# Minibinder mutations against an LEA-2 protein

The target is late embryogenesis abundant protein LEA-2 subgroup domain-containing protein.

Target sequence: MKPWKLLTILLATCVVAACATSPRRVSEPAASIQQLSVAADGGWSVDVRVQNYSSVPMRFETITLELAVGGDAAGTLVSSTPITIGPESADVLTLTLAPSAQARLQVADALAAGRVLPYRIDGTLRAAPEDRGAARDYSVRRDSALSPVPGLPGVLR

Starting binder: PSEEEIKEILKKLRSIIRRAIRIVQRILKRSPSPSEKLISLLIILVQIRVVIEEIIEEIEKEENQ

Co-folded model of the target and the binder:
Amino acid sequence: MKPWKLLTILLATCVVAACATSPRRVSEPAASIQQLSVAADGGWSVDVRVQNYSSVPMRFETITLELAVGGDAAGTLVSSTPITIGPESADVLTLTLAPSAQARLQVADALAAGRVLPYRIDGTLRAAPEDRGAARDYSVRRDSALSPVPGLPGVLR
Amino acid sequence: PSEEEIKEILKKLRSIIRRAIRIVQRILKRSPSPSEKLISLLIILVQIRVVIEEIIEEIEKEENQ
Repeated sequence: MKPWKLLTILLATCVVAACATSPRRVSEPAASIQQLSVAADGGWSVDVRVQNYSSVPMRFETITLELAVGGDAAGTLVSSTPITIGPESADVLTLTLAPSAQARLQVADALAAGRVLPYRIDGTLRAAPEDRGAARDYSVRRDSALSPVPGLPGVLR
Repeated sequence: PSEEEIKEILKKLRSIIRRAIRIVQRILKRSPSPSEKLISLLIILVQIRVVIEEIIEEIEKEENQ
């Protein structure tokens, strides 16, 4: 085997190995609403999508999100049940909320009219890398919108 | 009752529900402190409207086959 062919094989092996060892990165997570459903008792079931942008699995310990719809404060979404989200991945948590009267009216009017309903989340995700590192509080803010789902009563996405 | 009679009854009911929605919305807009029970009624009326509209649509789709 010629010596330059061995060098070529070694260099190719090193390039592949370098690509397989991507740098460890912990990044700010994000949160958004995937779906809002009005329950029979008038409470809300809120599917919160949490995005882990880190290159490592992150263990989300607590979630505290202030929710506003149509400009009216609805209440606070809280979870203390830990969830681990893999690298560059998202997961959905279903949380319940007893909304303010003003927020209930905003949702009711949007559902009645079939209109887009703007929302804002503002709060904190407490998370730690699964491999190593202390838990940290990450501030999150999201301005977006939900639309009534045709054919699904009481549901916005 | 015939399928046409059922559809006509449902269309009348849809009209009544649509009117009730508008009335409840008007009352809630005028109130400085909106009633929780009226908000719940509005949500229920909208849900009923959606179901009625789906049933009418299904009947009309079957008629066009």

All structures and binding outcomes here are computed predictions, untested by experiment.

## Isoleucine 59 to leucine

The starting binder is the first parent, the design to beat. Its Ile59, in helix 2, makes no lasting target contact. With leucine, is binding predicted to be more or less avid?

Apparently neither. Leucine also stays clear of the target, and the parent is kept.

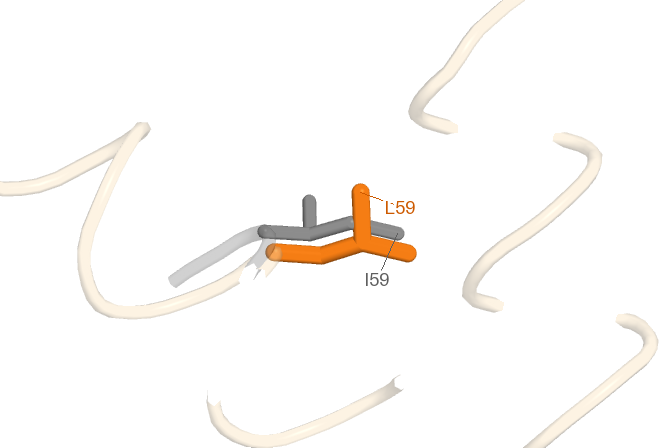
Isoleucine 59 to leucine, with no target residue nearby; close-ups show old side chains gray, new ones orange and target residues blue. The close-ups each come from a single predicted structure, whose polar contacts are dashed; a bond that most other predictions lack is treated as absent in the text.

## Arginine 49 to methionine

Arg49, in helix 2, rests against target Ala112 and hydrogen-bonds to its backbone. Weaker or stronger in the model: the binder with methionine?

Weaker, with no reliable placement on the target. Methionine's side chain cannot donate that bond, which may matter in this parent. The parent stays.

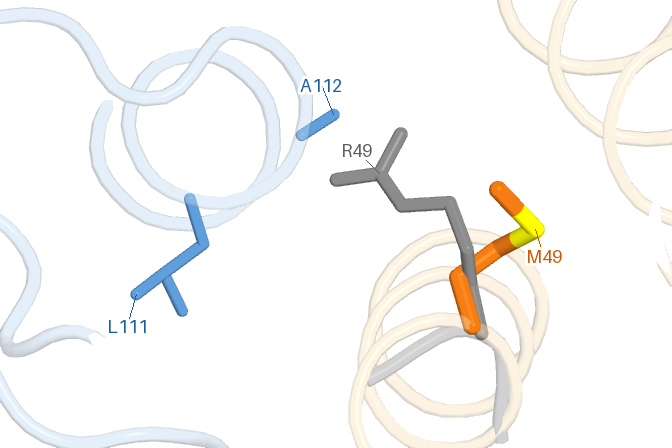
Arginine 49 to methionine, overlaid on the parent's pose, beside target Leu111 and Ala112.

## Proline 34 to alanine

Pro34, in a binder loop, has no persistent target contact. Is predicted binding lost with alanine?

Yes, it declines, and the docking becomes uncertain. Contacts do not explain this; proline's rigidity may steady the loop. Proline is kept.

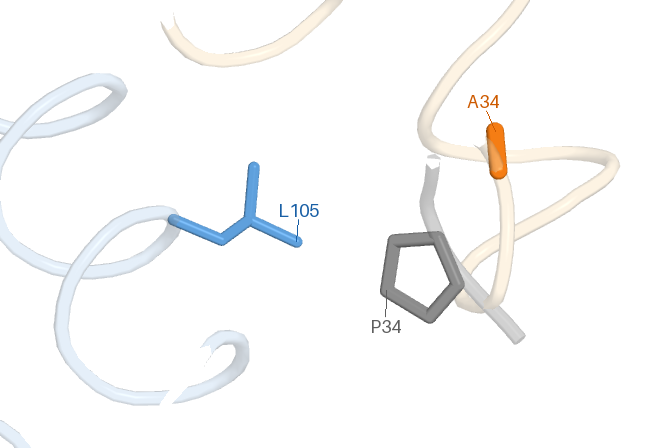
Proline 34 to alanine, near target Leu105.

## Glutamine 25 to tyrosine

Gln25, in helix 1, grazes target Asp109 and Ala112. What is the expected binding outcome of tyrosine here?

Probably diminished binding, with no dependable pose. The bulky ring may not fit against the target's helix. Glutamine stays.

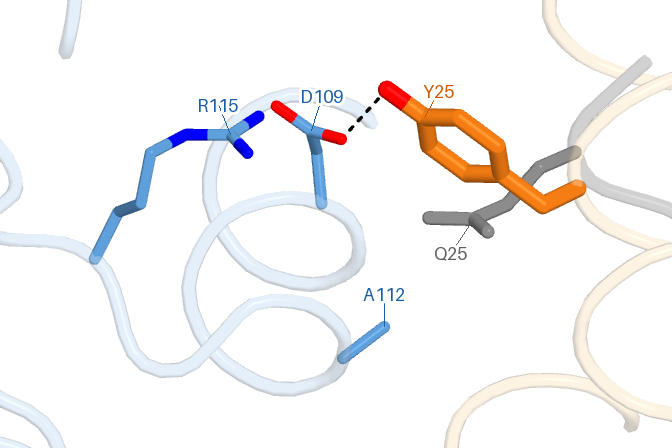
Glutamine 25 to tyrosine, with target Asp109, Ala112 and Arg115.

## Isoleucine 39 to methionine

Ile39, in helix 2, nestles against target Ala101, Arg104 and Leu105. Is methionine predicted to strengthen or weaken binding?

To weaken it, leaving the binder's position unresolved. A flexible, unbranched chain may fill this patch less snugly. The parent stands.

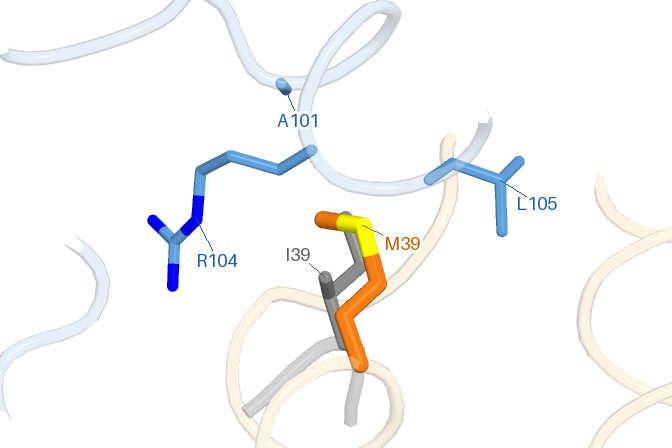
Isoleucine 39 to methionine, facing target Ala101, Arg104 and Leu105.

## Isoleucine 43 to threonine

Ile43, in helix 2, lies against target Val38 and Ala108. With threonine, does the modelled binder bind more or less avidly?

More avidly, it seems, and this variant becomes the parent. Threonine only brushes target Val38, Arg104 and Ala108, so added contact is not the explanation; a smaller side chain may let the helix settle better.

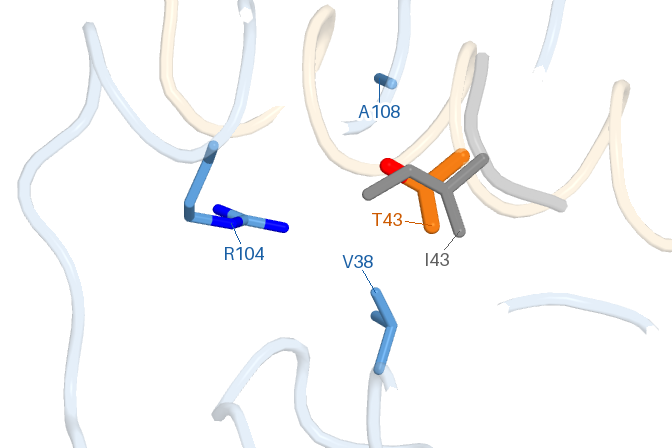
Isoleucine 43 to threonine, among target Val38, Arg104 and Ala108.

## Isoleucine 39 to valine

Binder Ile39 still touches target Ala101, Arg104 and Leu105. Weaker or stronger by prediction: the binder with valine?

Much weaker, and no trustworthy pose emerges. Valine keeps the branch but is a carbon short. Together with methionine, this suggests that both shape and reach matter. Isoleucine stays.

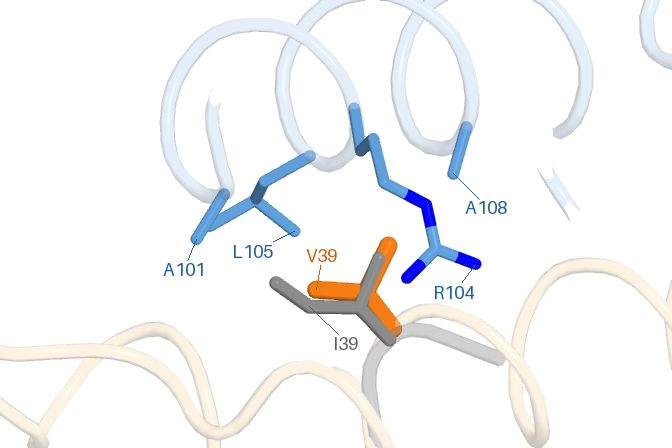
Isoleucine 39 to valine, overlaid on the parent's pose, with target Ala101, Arg104, Leu105 and Ala108.

## Leucine 42 to lysine

Leu42, in helix 2, covers target Ala108. Is modelled binding lost with lysine?

Yes, it falls sharply, and the binder finds no clear placement. Lysine probably fits this small nonpolar spot poorly, and burying its charge would be costly. Leucine is retained.

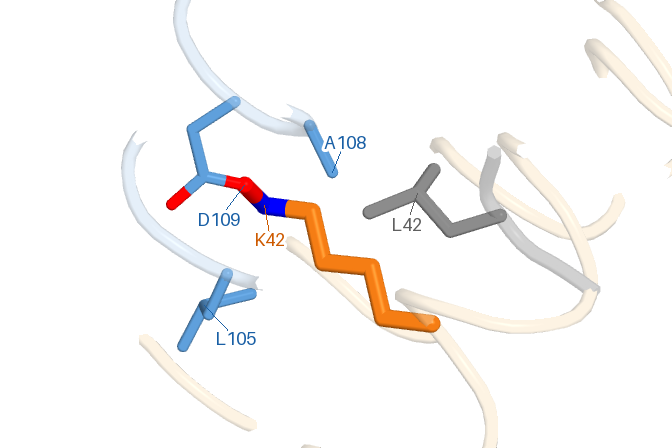
Leucine 42 to lysine, near target Leu105, Ala108 and Asp109.

## Glutamate 36 to aspartate

Glu36, in helix 2, touches target Ala101 and, in this parent, forms a salt bridge with target Arg104. What binding outcome is expected from aspartate?

Probably unchanged binding. Aspartate leaves Ala101 but keeps the salt bridge and adds a backbone hydrogen bond with Arg104, so either acid seems to serve. The parent is kept.

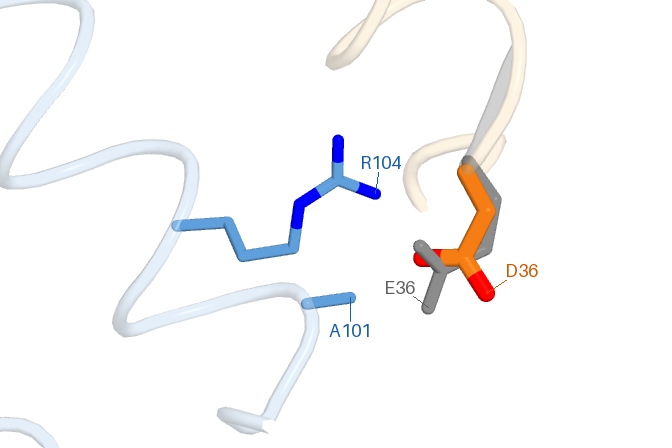
Glutamate 36 to aspartate, beside target Ala101 and Arg104.

## Lysine 29 to histidine

Lys29, in helix 1, has no stable contact with the target. Is histidine predicted to strengthen or weaken binding?

To strengthen it, and His29 is carried forward. It leans on target Leu105 and hydrogen-bonds to target Asp109. A compact ring with polar nitrogens plausibly suits these neighboring nonpolar and acidic groups.

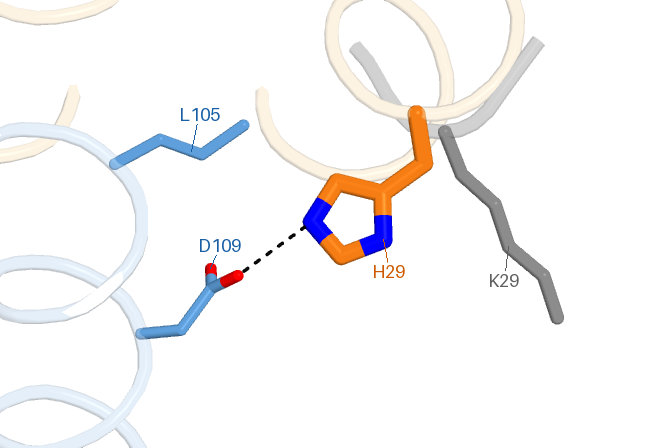
Lysine 29 to histidine, with target Leu105 and Asp109.

## Alanine 20 to lysine

Ala20, in helix 1, does not engage the target. With lysine, is computed binding more or less avid?

More avid, it seems, so Lys20 joins the parent. It does not engage the target either, and contacts leave the gain unexplained.

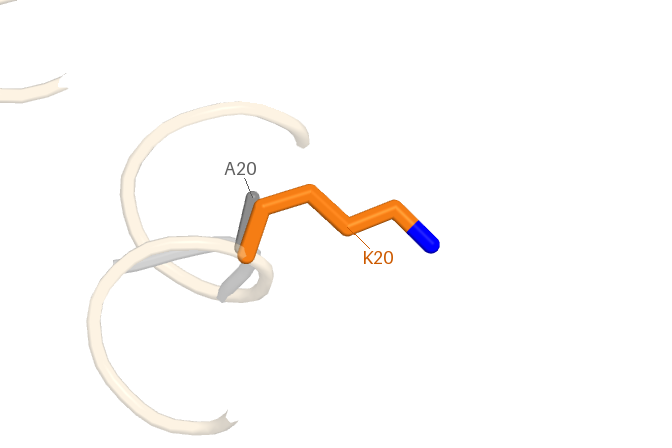
Alanine 20 to lysine, with no target residue close enough to draw.

## Leucine 42 to phenylalanine

Binder Leu42 still sits on target Ala108. Weaker or stronger in the model: the binder with phenylalanine?

Far weaker, so leucine stays. The ring spreads across target Leu105, Ala108, Asp109 and Ala112, and binder Gln47 reaches target Gly154. However, binder Ile39 and Pro34, which touches the target in this parent, both lose Leu105. The extra bulk may lever the binder out of its fit.

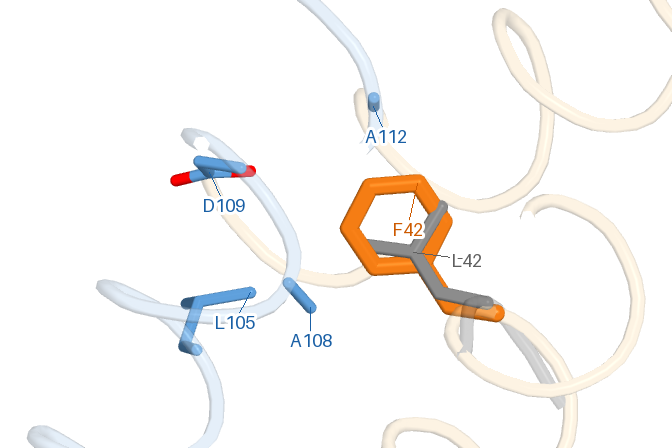
Leucine 42 to phenylalanine, against target Leu105, Ala108, Asp109 and Ala112.

## Glutamine 47 to glutamate

Gln47, in helix 2, rests on Pro153 in a target loop. Is predicted binding lost with glutamate?

Yes, it declines, although the Pro153 contact remains. A negative charge may be poorly accommodated on this largely nonpolar surface. The parent stays.

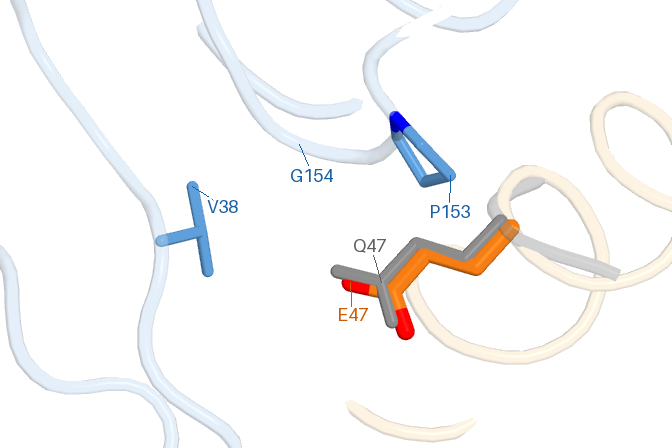
Glutamine 47 to glutamate, near target Val38, Pro153 and Gly154.

## Valine 46 to tyrosine

Val46, in helix 2, tucks against target Leu111 and Ala112. What is the expected binding outcome of tyrosine?

Probably greatly diminished binding, with no credible docking. Tyrosine is likely too large for this niche. Valine is kept.

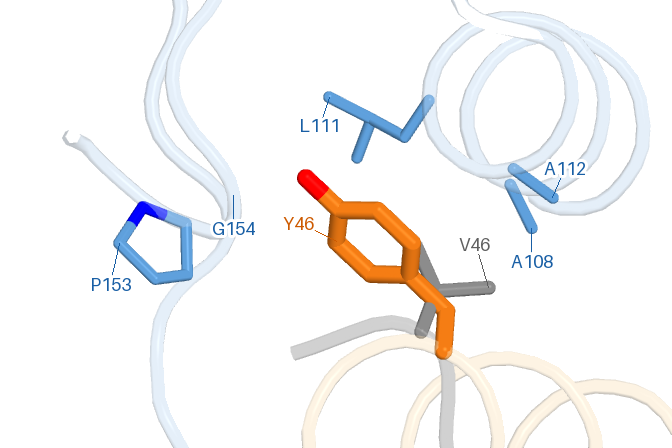
Valine 46 to tyrosine, among target Ala108, Leu111, Ala112, Pro153 and Gly154.

## Glutamine 47 to leucine and valine 50 to glutamine

In helix 2, Gln47 touches target Pro153, while Val50 touches target Gly151 and Pro153. Are leucine at 47 and glutamine at 50 together predicted to strengthen or weaken binding?

To strengthen it greatly, making this variant the parent. Leu47 meets target Ala40, while Gln50 lies along Pro153 and hydrogen-bonds to the backbone of target Gly154. Binder Arg49 gains a hydrogen bond to the target's Leu111 backbone, and binder Val51 reaches Pro153. Binder Pro34 and Glu54 lose target Leu105 and Gly151, respectively.

Nonpolar packing paired with backbone hydrogen bonding may seat the helix better, but neither mutation can be credited alone.

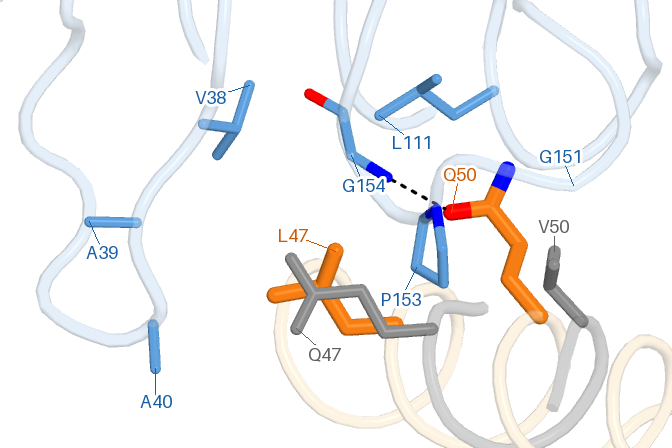
Glutamine 47 to leucine and valine 50 to glutamine, with target Val38, Ala39, Ala40, Leu111, Gly151, Pro153 and Gly154.

## Arginine 49 to methionine, in a different parent

Binder Arg49 now hydrogen-bonds to the backbones of target Leu111 and Ala112 and rests against Ala112. With methionine, is predicted binding more or less avid?

Apparently neither, and the parent is kept. Methionine gives up the hydrogen bonds but still touches Ala112. This mutation hurt the starting binder, so the changes made since may have reduced its reliance on those bonds.

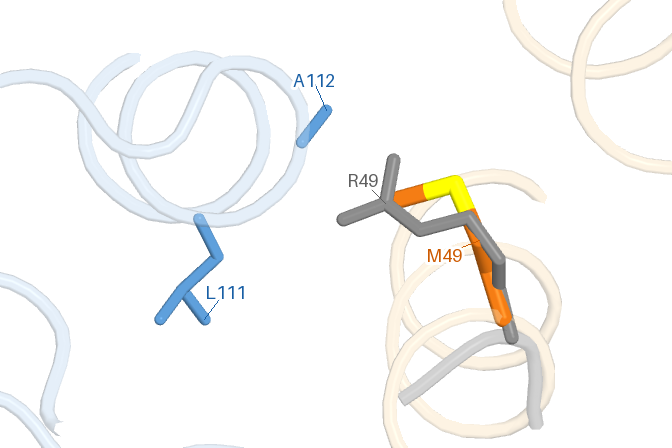
Arginine 49 to methionine, next to target Leu111 and Ala112.

## Valine 51 to threonine

Val51, in helix 2, contacts target Pro153. Weaker or stronger by prediction: the binder with threonine?

Neither. The similarly shaped threonine only skims Pro153, suggesting that this contact contributes little. The parent stands.

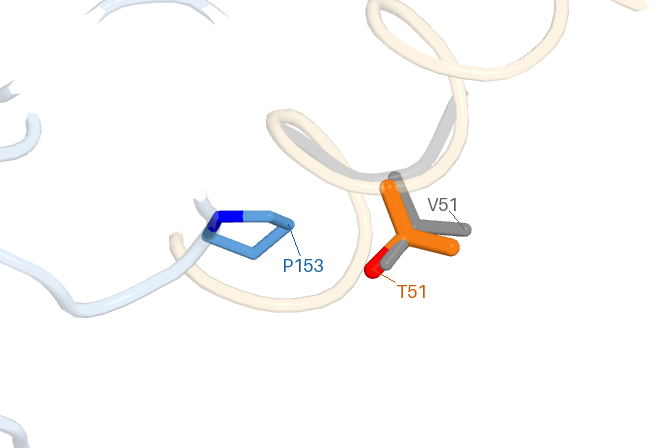
Valine 51 to threonine, beside target Pro153.

## The resulting design

The best design carries Lys20, His29, Thr43, Leu47 and Gln50. Its interface is confidently modelled, and its predicted binding is far better than the starting binder's.

Final binder: PSEEEIKEILKKLRSIIRRKIRIVQRILHRSPSPSEKLISLLTILVLIRQVIEEIIEEIEKEENQ

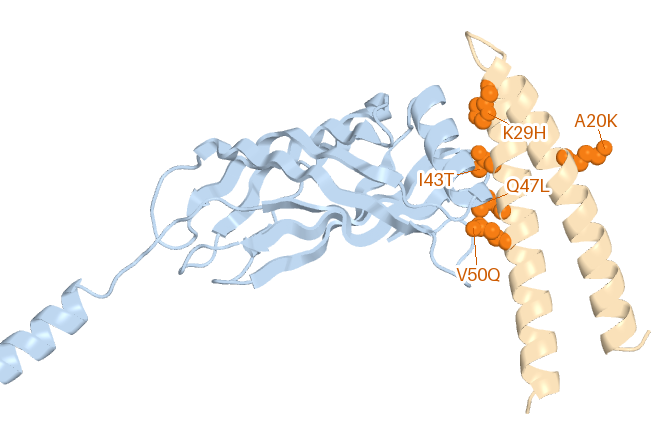
The final complex, with the target pale blue, the binder pale orange and side chains that differ from the start as orange spheres.

## What this target wants

The predictions favor closely fitted nonpolar side chains along the target helix running through Ala101 to Ala112: binder Ile39, Leu42 and Val46, with Leu28 on target Leu105. At binder position 43, threonine is preferred to isoleucine.

Polar groups flank this core in the model. Binder Gln25 and His29 hydrogen-bond to target Asp109, binder Ser40 does so to target Arg104, and either acid serves at binder position 36. Farther along, the predictions favor Leu47 and Gln50 as a pair, reaching target Ala40 and the Pro153–Gly154 loop. Binder Arg49 bonds to target backbone, though methionine does about as well in the final design. Away from the interface, binder Lys20 is favored for reasons the contacts do not reveal.

The predictions argue against large aromatics at binder positions 25, 42 and 46, lysine at 42, glutamate at 47, methionine or valine at 39, and alanine in place of the loop's Pro34.